Trials of a nanobody against an FMN-binding protein

The target is an FMN-binding protein from a Gammaproteobacteria bacterium: MKRLFSNCVLWLALVSSACADTYQSPEDFLRETFAGTVPKPAVLWLTGAVREQTKAILGHEPSQLRVRYWQQGQRSAWILDEIGKEKPITTGIVIDANRIERIRVLAFRESRGWEVRHSFFTDQFKQRGLTEDQKLDGPIDGISGATLSVRALTNLARLALYFHRQIPATTHVTP

The starting nanobody, numbered sequentially along its chain: QVQLQESGGGLVQPGGSLRLSCAASGTVSEYSEMGWYRQAPGKERELVASILLGIPPKYAESVEGRFTISRDNVKNTLYLQMNSLKPEDTAMYYCRDFLRNSWGQGTQVTVSS

Predicted structure:
């Protein structure tokens, strides 16, 4: 699948990177989350029931074979991508005790829908959990003109909460 | 946008070696999983090897011990070292960036005596 979305406006010939904004690197997000000492990543395989639920949450087949995560105590961190309209939105999500501690857009690559990065939208996810039918346990107000990006972030929030339940729970520091 | 270009394929005798390269242009996240797939005539495309930063590489059972995947993030290049090649390794080999679900055009590997 080739990206069909050109650079932000008419600038393909001038600055091809103008439509992609990186607001924070995944490395910096992780360092911030874990106060400097980032645990070794572990892997969640997207197979079997996990794959089927990922598909159900996203509304499409996942392209990834496995997802890295970083876990410390009851916290897990996730760096996840989901297509907004045509390009991936890279989102960092921290789950603490099965609730969203933080969700942050790390990179945005389209000319529309960037409003989802702002705190008036992302703060709505704080302390949300996941219901038994894999929905957020409270409403998220959308953004006019950013519907696909809102859907993408909302689905990634649901996905991170679901994934957190699939990784080893409560086993603190096994060598 | 990421564009991927494979090279290094060719004709080789059984037992020989080849090294495939995949040059990536554009923004490639060092955190993105990348991999090699192959497709033999009349067969579906299959995963050969994949590499994800900080995690041991994954290999198809049929190539484990013979093939080695590696990645140079400075050169933005993915490699596949193929040793002890067999006729059943004959296929078109494709590079993939999982993050963007991007594919290269492929490079042909033919193993025959």
């Amino acid at each position: 699948m080739k990206r069909l979305f050109s650079n932000c406006v008419l600038w393909l010939a001038l600055v091809s990177s103008a439509c992609a904004d990186t607001y924070q690197s995944p490395e910096d997000f992780l360092r911030e989350t874990f106060a400097g000492t980032v645990p070794k990543p572990a892997v969640l395989w997207l197979t079997g029931a996990v794959r089927e639920q990922t598909k159900a949450i996203l509304g499409h087949e996942p392209s990834q074979l496995r997802v890295r995560y970083w876990q410390q105590g009851q916290r897990s961190a996730w760096i996840l991508d989901e297509i907004g309209k045509e390009k991936p939105i890279t989102t960092g999500i921290v789950i603490d005790a099965n609730r969203i501690e933080r969700i942050r857009v790390l990179a945005f690559r389209e000319s529309r829908g960037w409003e989802v990065r702002h705190s008036f939208f992302t703060d709505q996810f704080k302390q949300r959990g996941l219901t038994e039918d894999q929905k957020l346990d409270g409403p998220i107000d959308g953004i006019s003109g950013a519907t696909l990006s809102v859907r993408a972030l909302t689905n990634l929030a649901r996905l991170a909460l679901y994934f957190h339940r699939q990784i080893p729970a409560t086993t603190h520091v096994t060598p | 946008q990421v564009q991927l270009q494979e090279s290094g394929g060719g004709l080789v005798q059984p037992g020989g070696s080849l090294r495939l390269s995949c040059a990536a242009s554009g923004t490639v996240s060092e955190y993105s999983e990348m991999g090699w797939y192959r497709q033999a005539p009349g067969k579906e495309r299959e995963l050969v090897a994949s590499i994800l930063l900080g995690i041991p590489p994954k290999y198809a059972e049929s190539v484990e011990g013979r093939f080695t995947i590696s990645r140079d993030n400075v050169k933005n290049t993915l490699y596949l070292q193929m040793n002890s090649l067999k006729p059943e390794d004959t296929a078109m080999y494709y590079c993939r960036d999982f993050l963007r679900n991007s594919w290269g055009q492929g490079t042909q590997v033919t193993v025959s005596s």

All structures and binding changes described here are computed predictions, not experimental observations.

Trial 1 makes two changes to the binder, Y31F in CDR1 and L99Q in CDR3. Y31 rests against the target's P26 and R68 and hydrogen-bonds to R68 through backbone, while L99 lies against target D81. The variant is a far poorer predicted binder, so the starting design remains the incumbent, the best design so far. The model cannot place the variant reliably, which leaves no new contacts to inspect. Losing the tyrosine hydroxyl or making the leucine polar could each be responsible.

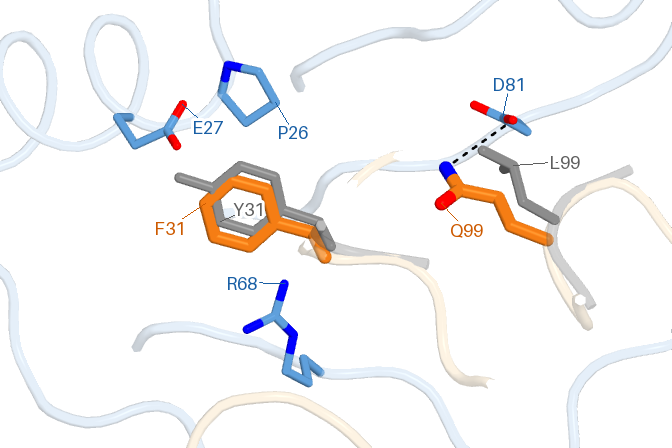
Y31F and L99Q with target P26, E27, R68 and D81, with old side chains in gray, new ones in orange and target residues in blue. Throughout, dashed lines are the polar contacts of just the one model drawn; the text follows the consensus of the predictions, so the two can differ.

Trial 2 changes only R100Y, in CDR3, where the arginine just grazes target P88. The result is a better predicted binder and becomes the incumbent. Y100 lies against both I83 and P88 of the target. These two side chains are nonpolar, so an aromatic ring probably covers them better than a flexible, charged arginine does.

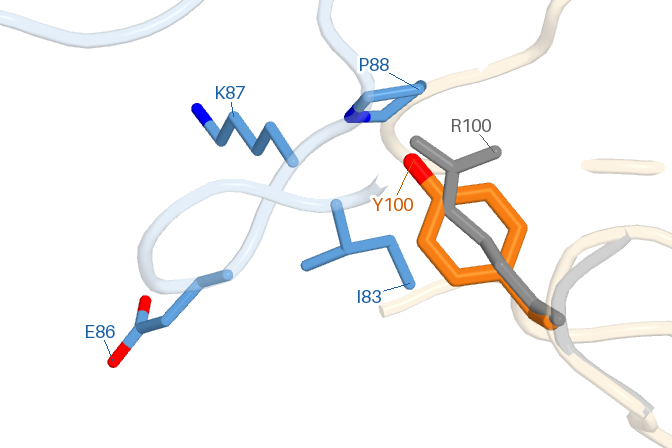
R100Y with target I83, E86, K87 and P88, the old binder overlaid on the new pose.

Trial 3 combines S29F and S32G in CDR1 with P56D in CDR2. S29 brushes the target's D81 and R109, S32 has no lasting contact, and P56 brushes target R66. Together they give a far poorer predicted binder, and the incumbent stays. No dependable pose emerges. A bulky ring may not fit at position 29, and adding a glycine while removing a proline may loosen both loops.

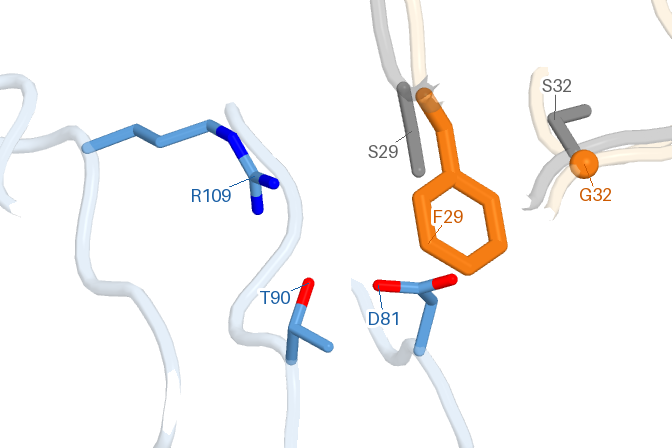
S29F and S32G with target D81, T90 and R109, the variant overlaid on the earlier design's pose.

Trial 4 tries Y31N, L52V and L99Y. In the incumbent, Y31 meets target P26, L52 in CDR2 lies along target R66 and R68, and L99 touches target D81 and P88. This variant is also a far poorer predicted binder and is dropped. Its position on the target is uncertain. Two contacting side chains shrink while a third grows, so a loss of shape fit is plausible, though no one change can be blamed.

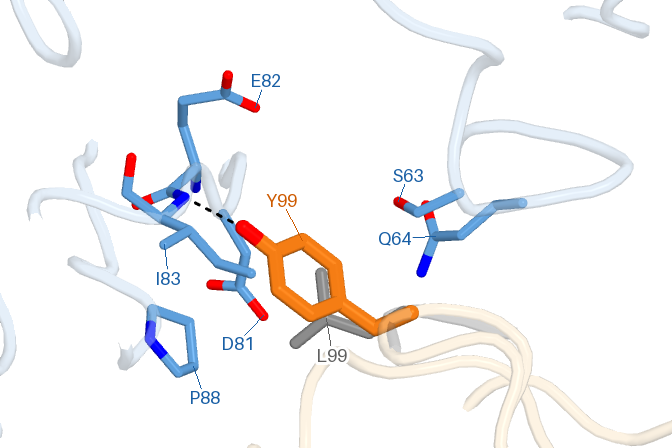
L99Y with target S63, Q64, D81, E82, I83 and P88.

Trial 5 pairs K58I in CDR2 with F98Y in CDR3. K58 leans on target W45, and F98 lies along the target's S63, Q64 and L65, with a backbone hydrogen bond to S63. The variant is neither a better nor a poorer predicted binder, and the incumbent is kept. I58 still meets W45 and also reaches target R66, while Y98 repeats the contacts of the phenylalanine. Both sites appear to tolerate the swap, but an added contact does not guarantee a gain.

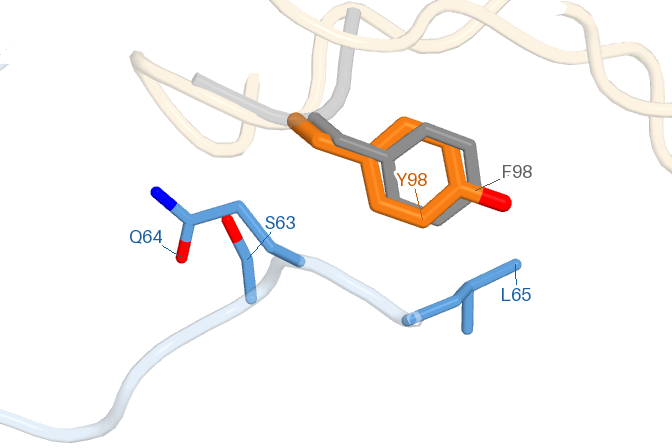
F98Y with target S63, Q64 and L65.

Trial 6 brings together S50W in CDR2 and L99N. S50 makes only glancing contact with target L65 and R66, and L99 sits against target D81 and P88. Out comes a far poorer predicted binder, which is discarded. There is no trustworthy pose to examine. Tryptophan may be too large for the space a serine occupies, and asparagine gives up the nonpolar surface of the leucine.

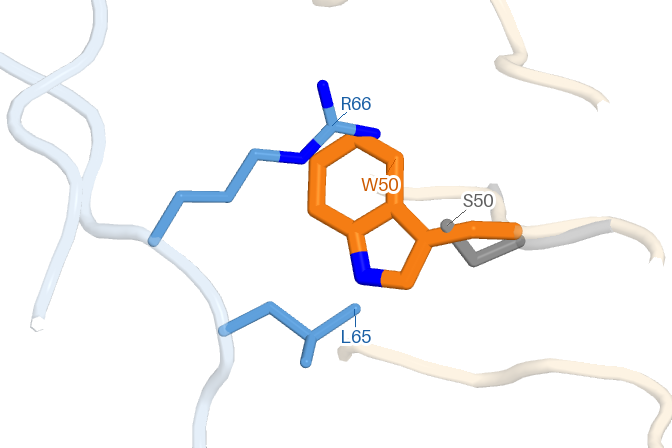
S50W with target L65 and R66, the variant overlaid on the earlier design's pose.

Trial 7 makes T27E and E33A in CDR1, along with L52Q. T27 touches the target's K87, P88 and R109. E33 lies against target L65 and R66 and forms a salt bridge with R66, and L52 contacts target R66 and R68. The incumbent holds, as this is a far poorer predicted binder.

E27 gains a salt bridge to target R109, but A33 loses the one to R66 and instead makes a backbone-to-backbone hydrogen bond with target S63. Q52 moves to target Q64 and hydrogen-bonds to the backbone of L65 and R66. Binder Y31 finds new partners, while binder I55, F98 and L99 each lose one. The interface seems to shift, and the new polar contacts probably fail to make up for the original fit around R66 and R68.

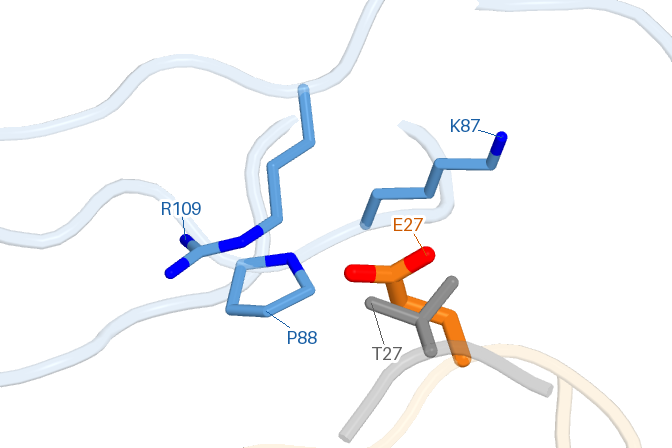
T27E with target K87, P88 and R109.

Trial 8 introduces E30P in CDR1 and L53I in CDR2. E30 has no persistent contact with the target, and L53 makes a backbone hydrogen bond to target R68. The pair yields a better predicted binder, and both changes are carried forward. P30 only skims target R109, and I53 keeps the hydrogen bond. Elsewhere, binder S29 gains target P88, binder Y31 gains target T90, and binder E33 hydrogen-bonds to the backbone of target R66, although Y100 loses P88. Proline may hold CDR1 in a useful shape, but its effect cannot be separated from that of the isoleucine.

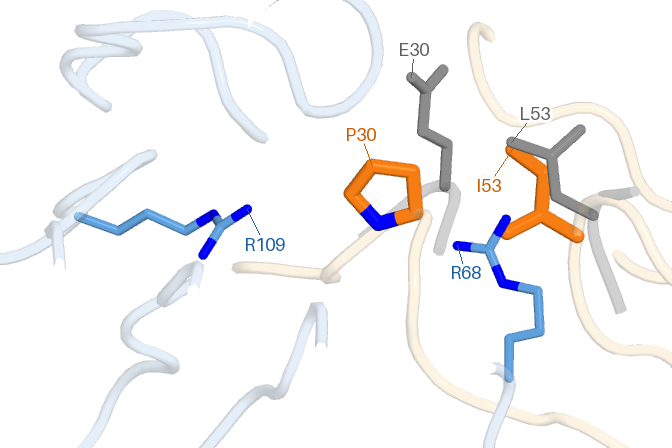
L53I and E30P with target R68 and R109.

Trial 9 tests V28G in CDR1 with Y100F. V28 makes no regular target contact, and Y100 now rests on target I83. The variant is a poorer predicted binder and is set aside. F100 touches both I83 and P88, and G28 comes lightly against target P88 and R109. Binder E33 and S50 lose hydrogen bonds around target L65 and R66, while a few contacts appear at target S63 and R66. Since the ring keeps its place, local contacts do not explain the decline. A more flexible CDR1 or the missing hydroxyl might.

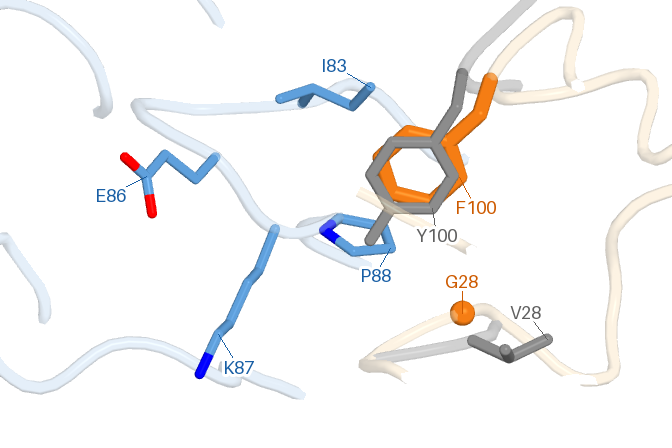
Y100F and V28G with target I83, E86, K87 and P88.

Trial 10 combines V28I, K58I and F98Y. V28 still has no stable partner, K58 touches target W45, and F98 touches target Q64 and L65. A better predicted binder results, and it takes over as incumbent with all three changes. I28 brushes target P88 and R109, I58 spans target W45 and R66, and Y98 covers target S63 through L65. Binder Y100 regains P88 and binder N101 hydrogen-bonds to S63, though binder E33, S50 and L99 each lose a hydrogen bond.

The same changes at 58 and 98 make no difference in trial 5, which suggests a role for I28, perhaps in supporting the loop. However, the incumbent has acquired P30 and I53 in between, so the comparison does not isolate V28I.

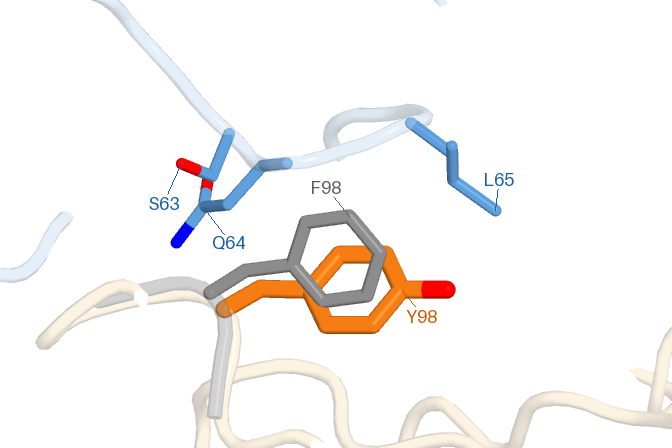
F98Y with target S63, Q64 and L65.

Trial 11 makes the single change R96S, at the start of CDR3, where the arginine only just reaches target S63. This alone produces a far poorer predicted binder, and R96 stays. S96 has no consistent target contact, and the nanobody adopts a different pose. So slight a lost contact hardly explains the drop. The arginine may instead support the shape of CDR3.

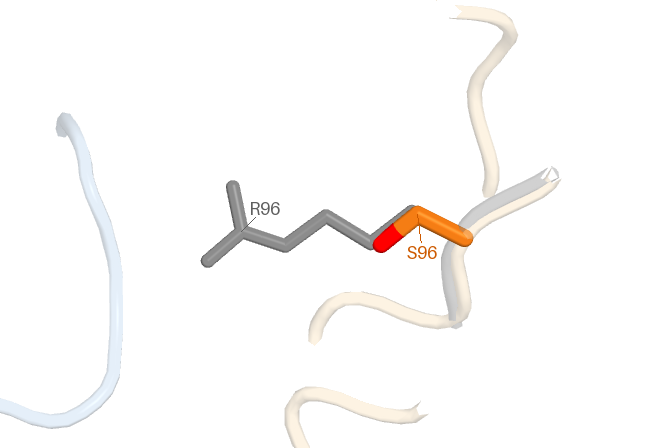
R96S, the old binder overlaid on the new pose, with no target residue near enough to be drawn.

Trial 12 alters CDR1 with T27Q, Y31Q and E33W. T27 contacts target K87 and R109, Y31 contacts target P26 and T90, and E33 lies at target L65 and R66, salt-bridged to the latter. The variant proves a far poorer predicted binder and is not kept. The model settles on no reliable arrangement. Removing both an aromatic contact and a charge pair is a likely cause.

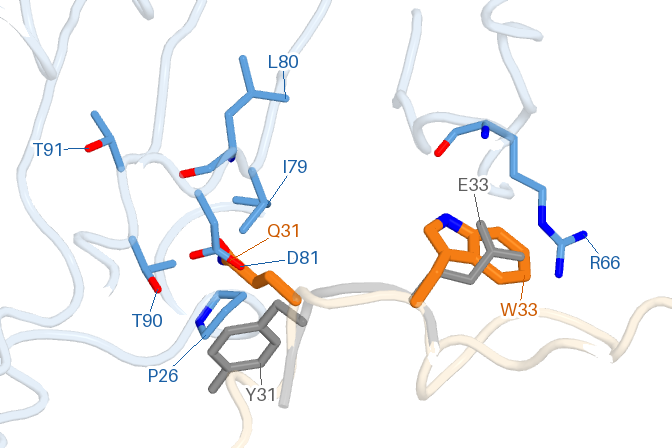
E33W and Y31Q with target P26, R66, I79, L80, D81, T90 and T91, the variant overlaid on the earlier design's pose.

Trial 13 applies T27W, E33H and I53H. T27 sits by target K87 and R109, E33 pairs with target R66, and I53 has its backbone hydrogen bond to target R68. Against the incumbent this is a far poorer predicted binder, so nothing is adopted. Its pose is too uncertain to read. Histidine cannot supply the negative charge of glutamate, and the rings at 27 and 53 may add problems of their own.

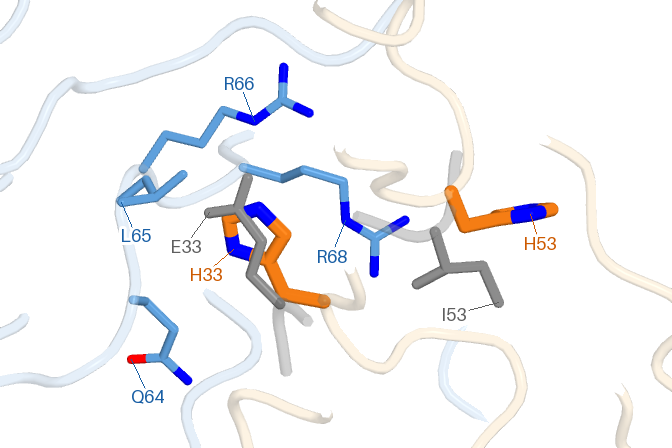
E33H and I53H with target Q64, L65, R66 and R68.

Trial 14 makes just T27I, replacing the threonine that lies against target K87 and R109. The variant is about as good a predicted binder as the incumbent, which is retained. I27 touches the same two residues. Both side chains branch close to the backbone, so the hydroxyl appears dispensable when the shape is similar.

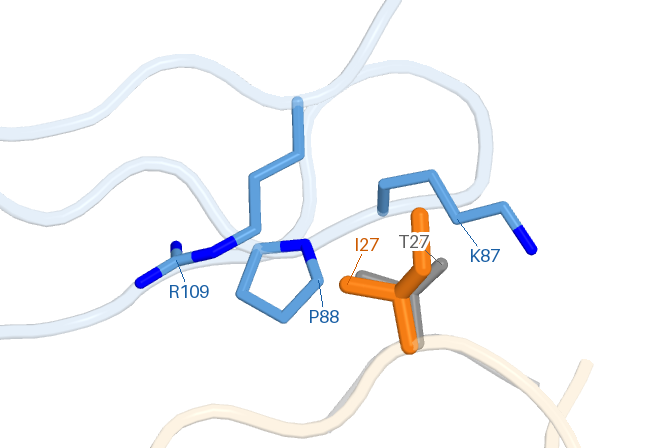
T27I with target K87, P88 and R109.

Trial 15 combines S29T, L52N and Y98P. S29 hydrogen-bonds to target D81 and touches target P88, L52 lies along target R66 and R68, and Y98 covers target S63 through L65. The changes make a far poorer predicted binder, leaving the incumbent in place. T29 preserves the serine's contacts, but N52 merely skims target Q64 and R66, and P98 retains only S63. Binder N101 also loses S63, and binder T27 loses target K87. Reduced coverage at 52 and 98 is the likeliest explanation, though neither change is tested alone.

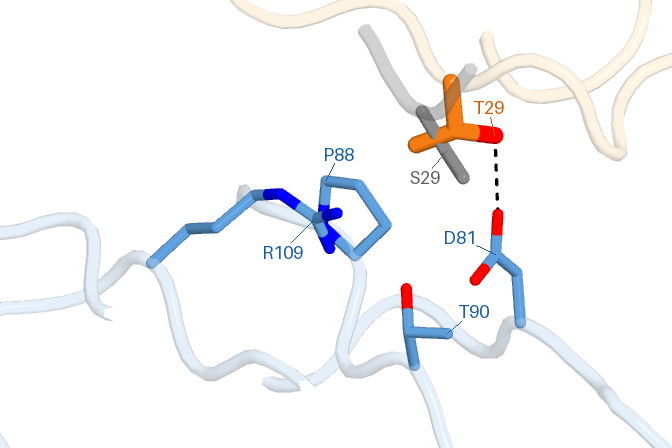
S29T with target D81, P88, T90 and R109.

The best design is the incumbent from trial 10, which carries V28I, E30P, L53I, K58I, F98Y and R100Y. It is a far better predicted binder than the starting nanobody, and its interface is modelled with confidence.

Its sequence is: QVQLQESGGGLVQPGGSLRLSCAASGTISPYSEMGWYRQAPGKERELVASILIGIPPIYAESVEGRFTISRDNVKNTLYLQMNSLKPEDTAMYYCRDYLYNSWGQGTQVTVSS

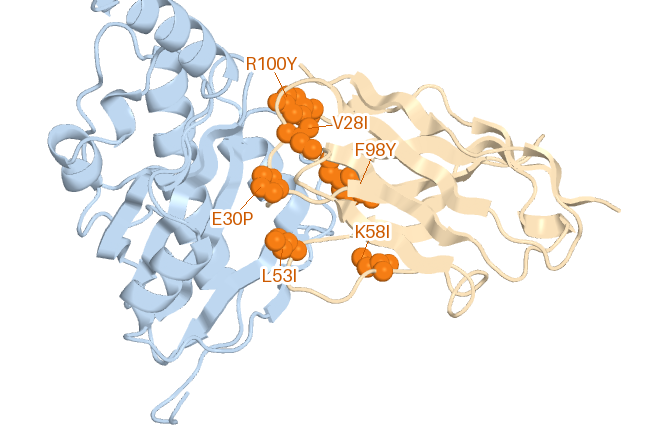
The whole final complex, with the target in pale blue, the binder in pale orange and side chains that differ from the start as orange spheres.

On this target, the predictions favor a binder that meets R66 and R68 with both charge and nonpolar surface. Binder E33 supplies the salt bridge, L52 and I55 lie along this strand, and I53 and P56 add backbone hydrogen bonds. The target's P41, V43 and W45 are covered by binder I55 and I58, although lysine also serves at 58. The target loop from S63 to L65 suits an aromatic residue at binder position 98, with N101 as a hydrogen-bond partner for S63. Target I83 and P88 suit leucine at 99 and tyrosine at 100, the latter being the only gain traced to a single change.

In CDR1, the favored arrangement has Y31 against target P26 and T90, a small hydroxyl side chain at 29 for target D81, and threonine or isoleucine at 27. I28 and P30 belong to improved designs despite scant contact. The predictions argue against replacing R96 with serine, however little the arginine touches. They also caution against replacing Y31, E33, L52 or L99, or putting large rings at 29 or 50. Every variant that does so is a far poorer predicted binder, although each carries other changes too.